Side chains at the interface of a minibinder and a sporulation protein

An asparagine stands at the rim of a hydrophobic patch on the target, a bacterial stage 0 sporulation protein A homolog. The binder is a helical miniprotein of 63 residues. All structures and binding outcomes described here are predictions, with no affinity measurements behind them.

Target sequence: MIDIYYVEDDENIARIVKEYLEQRSCRVSVFHTIAAAQKAFEGHVPAAALVDWNMPDGRGDSLCRWIRSRWKELPLIFLTVRGDSRDIVSGFENGADDYVVKPFELEVLYSRVRALLRRAGNVPEQYLSCDSVRLDQNRMMVFCGEEEITLSQSEYQLLLLLIRNKGKTVTRERILQQLWDSNGSYVNDNTLTVTMKRLREKLHNPSCIKTIRSFGYRMEDTL

Starting binder: SRREIERAIQAFADELIRMYREEGIDNIPFDTLLALARSYGLSPNDALYGIMIYKEELRRLRQ

This is the structural model for those sequences.
Amino acid sequence: MIDIYYVEDDENIARIVKEYLEQRSCRVSVFHTIAAAQKAFEGHVPAAALVDWNMPDGRGDSLCRWIRSRWKELPLIFLTVRGDSRDIVSGFENGADDYVVKPFELEVLYSRVRALLRRAGNVPEQYLSCDSVRLDQNRMMVFCGEEEITLSQSEYQLLLLLIRNKGKTVTRERILQQLWDSNGSYVNDNTLTVTMKRLREKLHNPSCIKTIRSFGYRMEDTL
Amino acid sequence: SRREIERAIQAFADELIRMYREEGIDNIPFDTLLALARSYGLSPNDALYGIMIYKEELRRLRQ
């Protein structure tokens, strides 16, 4: 659950945006004035803030400057009706990380929120992890530490099966059935052995992937 | 199509201006606003777009 502060004075806009984001593993607190938002920030710091430019008690750029002076790394998105270069320059000078010009599509807003959270390290719990190995199911991306690892389709699906069952031994028979038998292809244990070897090599031979002799494989945290 | 949706969004925004220019939409039940948008074939996401157009136009008219 990702906490988001949304500073927006229009109740109808705020409700639509809040409902959309809350369907996507966010918790959205709406503030209808800059003053109310500032008070809330003093009690709790969210994972990100969405700040409308025009507020009844001031301009959103003053709030962003106030936030940035206190929390240098907090993801900030300005929502503005103006897209000219002067507004963009003012936003960067006040510490905004990104702009979204109104009117906007909710999918675009959400995409920008996710991108900023990724840069700040506040990524939704969409990663499966075991030691330094991380798997992002939504983007089909794999990391070992900070290094992105490029896997083949078979290698990715093998890793996904093991990491999804972290702490449990997955038998060779189950792996063959789930990864290869579903497409009607005849495969044997040699195919799995080669795929596992390539996967281990690409992940720099991690200690977290164990061979359980005569049975199968298991991923488990060793750290 | 995309162009048909865009025309419907604009028509919805124009209707909001016609009906609510003076009093605004703050006191209109939310379900009423969504029902009006649905009568134009708009999802809640498209209705948001139209509401934002309305708010910007209203701001210009009051300057």

Initially, the binder's second helix lays Phe30 against target Asn12, Arg15 and Ile16. Its third helix sets Leu48 among target Ile13, Ile16, Val17 and Leu106, while binder Tyr49 and Met52 cover the target loop from Lys102 to Glu105. This design is the first running best.

The first variant combines Phe30Arg with Pro44Glu and scores below the start. It has no reliable pose. Both changes put charge near target Ile16, which binder Phe30 covered and Pro44 only grazed, but their effects cannot be separated.

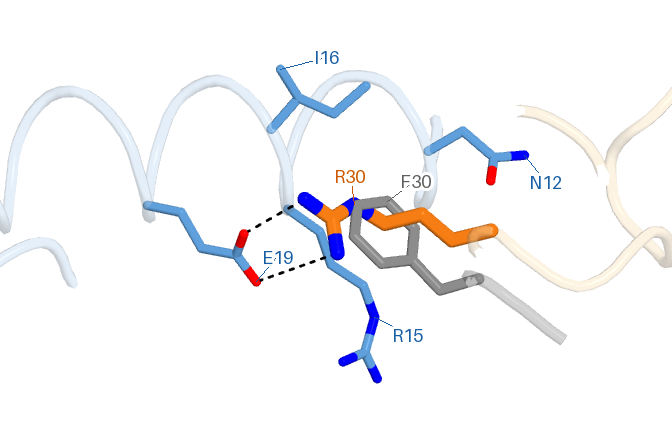
Phe30Arg, with the old side chain gray, the new one orange, and target Asn12, Arg15, Ile16 and Glu19 blue. These views use one predicted model apiece and draw its polar contacts as dashes; the discussion ignores those that don't recur across predictions.

Phe30Leu alone is expected to give a weaker binder. Again the binder cannot be placed with confidence. Leucine preserves hydrophobic character, so the surface along target Asn12, Arg15 and Ile16 probably also needs the breadth of a ring.

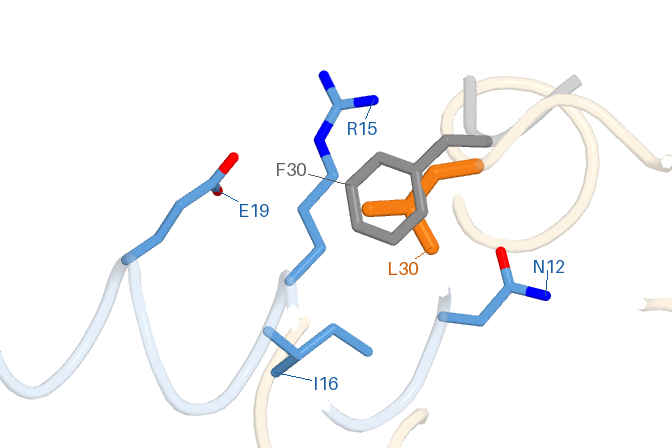
Phe30Leu, overlaid on the earlier pose beside target Asn12, Arg15 and Ile16.

Asn45Pro with Lys55Asn scores far above the start. Binder Pro45 keeps the asparagine's contacts with target Tyr20 and Leu106, and sits in the first turn of the third helix, where proline fits well. Binder Asn55 replaces a salt bridge to target Asp10 with a hydrogen bond, and binder Asp26 no longer lies near that like charge. Either change could be responsible, and both enter the running best.

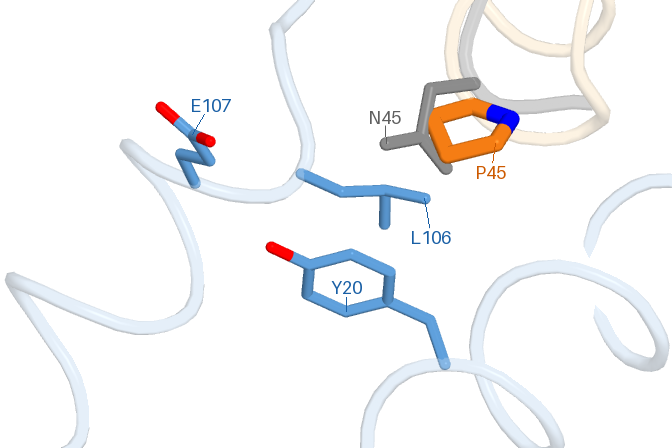
Asn45Pro beside target Tyr20, Leu106 and Glu107.

For Pro45Val with Leu48Met, the predicted effect is strongly negative. Valine touches the same target residues as proline, but methionine loses target Val17, and binder Glu56 leaves target Val81. A flexible, unbranched chain may fill the central patch less well than leucine, though valine could share the blame.

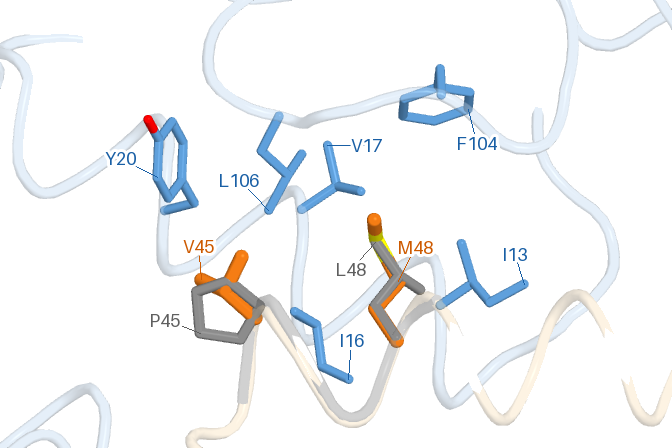
Leu48Met and Pro45Val among target Ile13, Ile16, Val17, Tyr20 and Leu106.

Leu33Arg with Leu48Phe is expected to reduce affinity greatly. In the binder's second helix, Leu33 rested on target Asn12, whereas arginine finds no lasting partner. Phenylalanine adds target Phe104 to leucine's contacts, yet binder Phe30, Pro45 and Ile51 all lose some packing. A new salt bridge from binder Asp31 to target Arg15 comes with a likely repulsion between binder Asp46 and target Glu105.

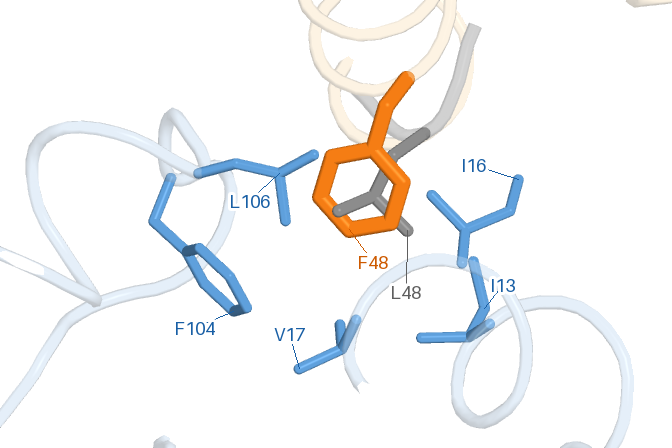
Leu48Phe among target Ile13, Ile16, Val17, Phe104 and Leu106.

The variant with Pro44Leu and Asn55Lys scores far below the running best. Leucine settles on target Ile16, and lysine restores the salt bridge to target Asp10. However, binder Asp26 again approaches that acid, and some packing on target Ile13, Val17 and Val81 disappears. These wider shifts may outweigh the local gains, but neither change can be singled out.

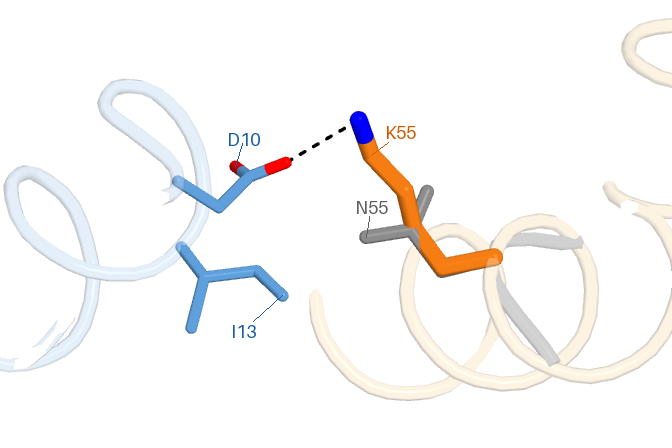
Asn55Lys beside target Asp10 and Ile13.

Pro45Asp with Leu48Tyr is expected to make a much weaker binder. No dependable pose emerges. The old side chains both met target Leu106 and its hydrophobic neighbors, where burying a carboxylate or a bulky phenol would plausibly be costly.

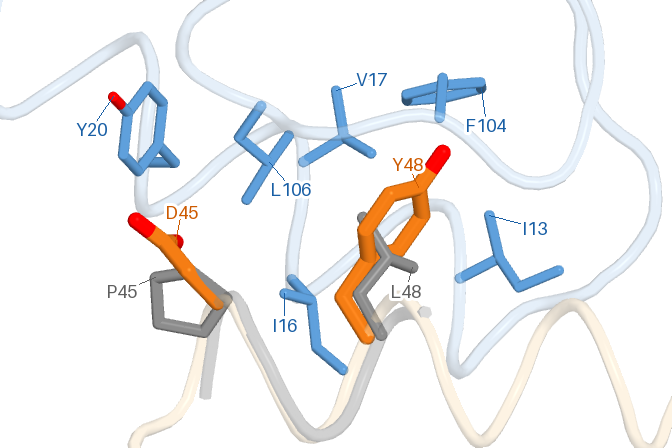
Leu48Tyr and Pro45Asp, overlaid on the earlier pose near target Ile13, Ile16, Tyr20 and Leu106.

Leu33His by itself has a large negative predicted effect. Histidine still lies against target Asn12 and even adds a hydrogen bond, so the contacts do not explain the result. Leucine may help support the binder's own fold.

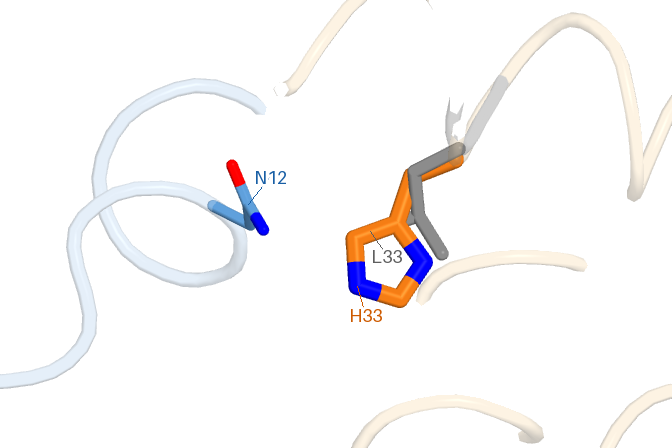
Leu33His beside target Asn12.

Arg62Gln leaves predicted affinity essentially unchanged. This position, near the binder's C terminus, makes no persistent target contact with either side chain. The running best keeps arginine.

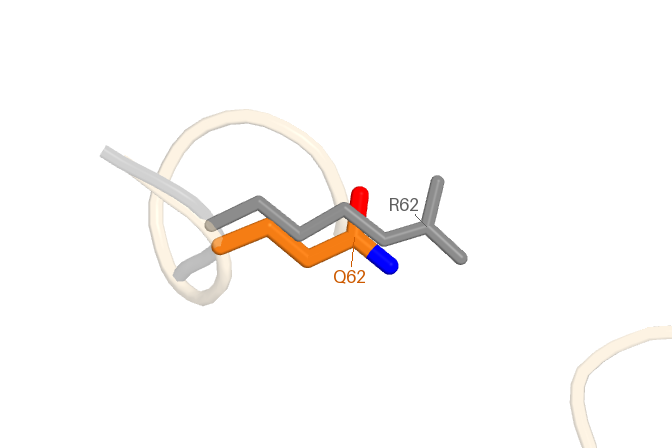
Arg62Gln, with no target residue near enough to be shown.

Phe30Arg, now on its own, scores far below the running best. The bound pose becomes uncertain. The change removes the ring from target Asn12, Arg15 and Ile16 and introduces a positive charge near that arginine, so lost packing and repulsion are both plausible causes.

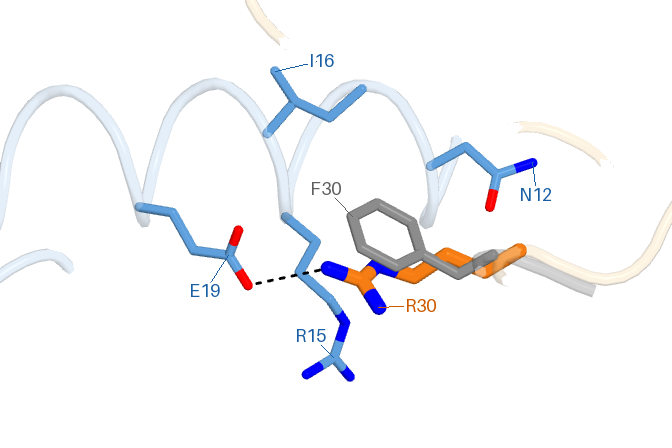
Phe30Arg near target Asn12, Arg15, Ile16 and Glu19.

Pairing Phe30Glu with Pro45Tyr is expected to reduce affinity sharply. The variant has no trustworthy placement. Glutamate could in principle pair with target Arg15, but it sacrifices the aromatic surface, while tyrosine may crowd target Tyr20 and Leu106. Either could account for the loss.

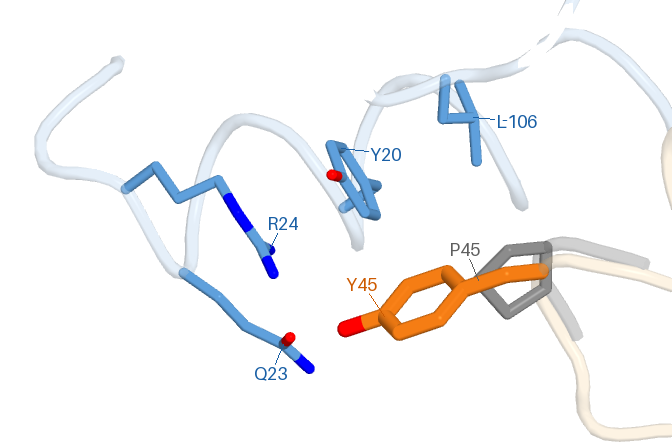
Pro45Tyr, overlaid on the earlier pose near target Tyr20, Gln23, Arg24 and Leu106.

With Ile28His and Pro44Trp, the predicted effect is strongly negative. Binder Ile28, in a loop, only brushed target Asn12, as Pro44 did target Ile16. Such light contacts, and the lack of a credible new pose, leave the cause unresolved.

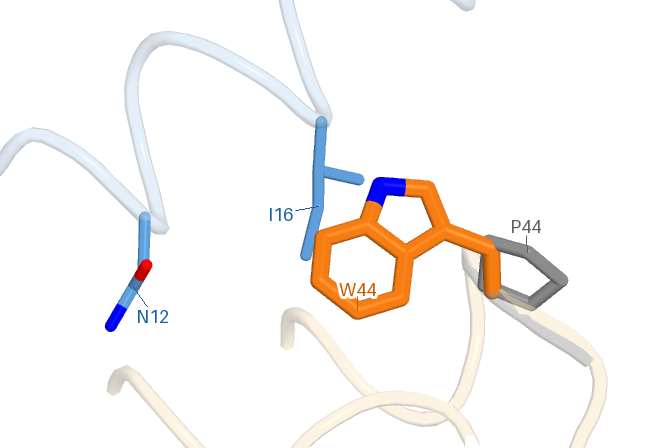
Pro44Trp, overlaid on the earlier pose near target Asn12 and Ile16.

Leu48Phe alone scores below the running best. The ring retains leucine's partners and reaches target Phe104, while a salt bridge between binder Arg2 and target Glu105 is lost. Fit probably matters more here than added bulk. The drop was larger when Leu33Arg accompanied this change, suggesting that the arginine carries its own cost.

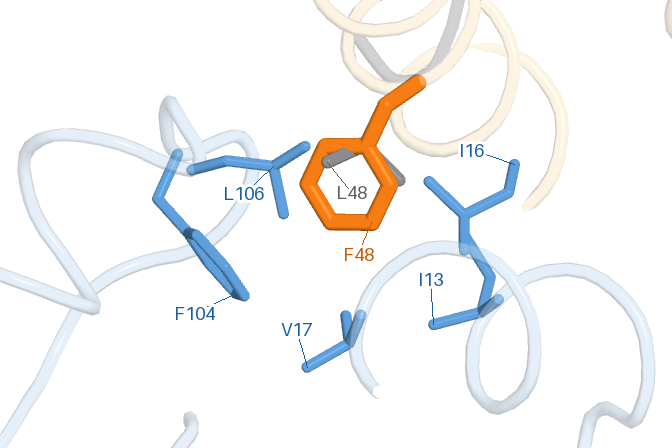
Leu48Phe against target Ile13, Ile16, Val17, Phe104 and Leu106.

Glu56Ile is expected to enhance affinity. Late in the binder's third helix, glutamate touched target Val81. Isoleucine keeps that contact and also leans on target Lys102, while binder Arg59 gains a salt bridge to target Asp9. A nonpolar side chain probably suits the valine and the hydrocarbon stem of the lysine better. Ile56 joins the running best.

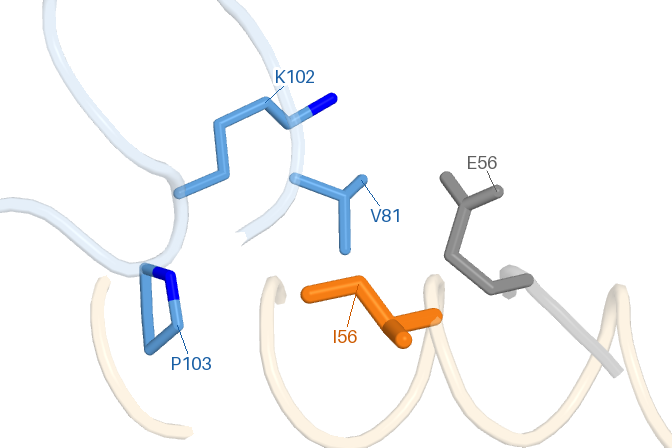
Glu56Ile beside target Val81, Lys102 and Pro103.

The variant carrying Leu33Gln and Leu48Met is expected to be a far weaker binder. Glutamine lets go of target Asn12, and methionine trades target Val17 for Phe104. The backbone hydrogen bond from binder Ile28 to target Asn12 also disappears, as do contacts with target Tyr20 and Asp9. The result fits a preference for both leucines without isolating either.

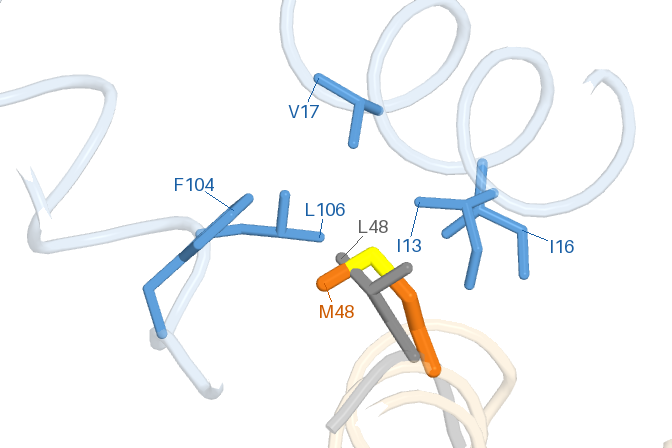
Leu48Met among target Ile13, Ile16, Val17, Phe104 and Leu106.

Ile51Tyr with Asn55Lys scores above the running best. In the binder's third helix, Ile51 touched only target Ile13. Tyrosine keeps that contact and extends to target Asp10 and Asn12, packing against and hydrogen bonding to both. Lysine exchanges asparagine's hydrogen bond to Asp10 for a salt bridge, and binder Phe30 gains a backbone hydrogen bond to Asn12. This polar network apparently outweighs lost contacts with target Val17 and Asp9. Both changes are carried forward.

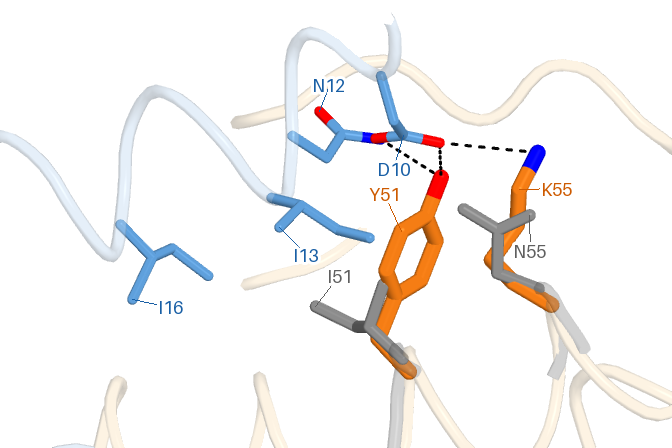
Ile51Tyr and Asn55Lys beside target Asp10, Asn12, Ile13 and Ile16.

The predicted effect of Pro44Ile with Arg62Gln is about neutral. Isoleucine sits more fully on target Ile16, and glutamine stays clear of the interface. Binder Phe30 loses its backbone hydrogen bond and Pro45 its contact with target Tyr20, perhaps offsetting the gain. Neither change is kept.

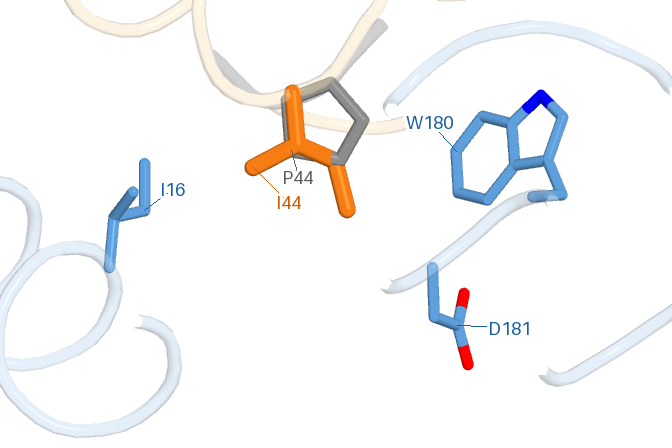
Pro44Ile with target Ile16, Trp180 and Asp181.

Phe30Arg with Tyr51Ile is expected to reduce affinity greatly. Arginine forms a salt bridge with target Glu19, but lies near the like charge of target Arg15 and gives up Asn12 and Ile16. Isoleucine hardly reaches the target and cannot make tyrosine's hydrogen bonds. Both losses probably contribute.

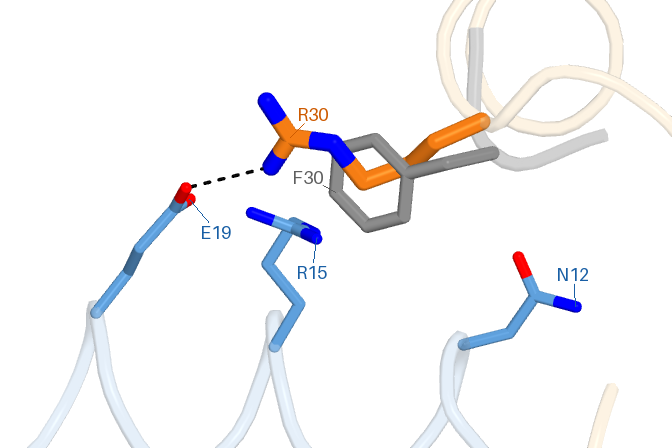
Phe30Arg beside target Asn12, Arg15 and Glu19.

The best design overall carries Asn45Pro, Ile51Tyr and Glu56Ile, with position 55 back at its original lysine. It scores far above the start, and its interface is predicted with confidence.

Final binder: SRREIERAIQAFADELIRMYREEGIDNIPFDTLLALARSYGLSPPDALYGYMIYKIELRRLRQ

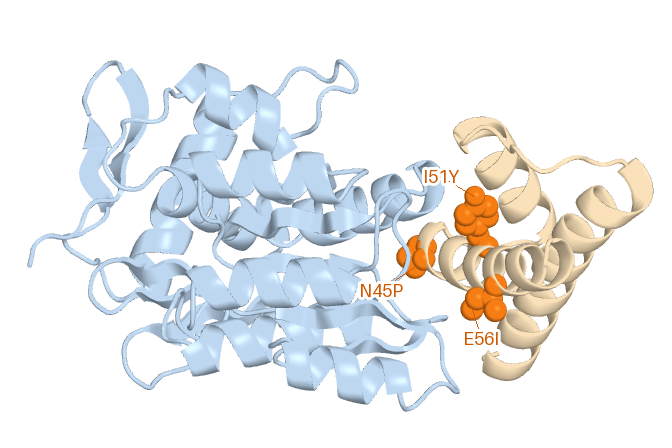
The final complex, with the target pale blue, the binder pale orange and side chains that differ from the start as orange spheres.

The predictions favor a binder with a closely fitted hydrophobic center. That means phenylalanine at binder position 30, against target Asn12, Arg15 and Ile16, and leucine at 48, among target Ile13, Ile16 and Leu106. Around these, they favor leucine at 33 and isoleucine at 56, the latter facing target Val81 and Lys102. Binder Tyr49, Met52 and Ile53 cover the loop around target Pro103, although no variant tests them.

At the polar rim, the favored arrangement has binder Tyr51 bridging target Asp10 and Asn12, with backbone hydrogen bonds to that asparagine from binder positions 28 and 30. The evidence for Tyr51, as for binder Pro45 against target Tyr20, comes only from paired changes. Position 55 can engage target Asp10 as lysine or asparagine, the preference seemingly depending on its neighbors, while 44 tolerates isoleucine and 62 appears to matter little. The predictions argue against charge or a smaller side chain at 30, polar residues at 33, and longer or bulkier replacements at 48, even when they add contacts.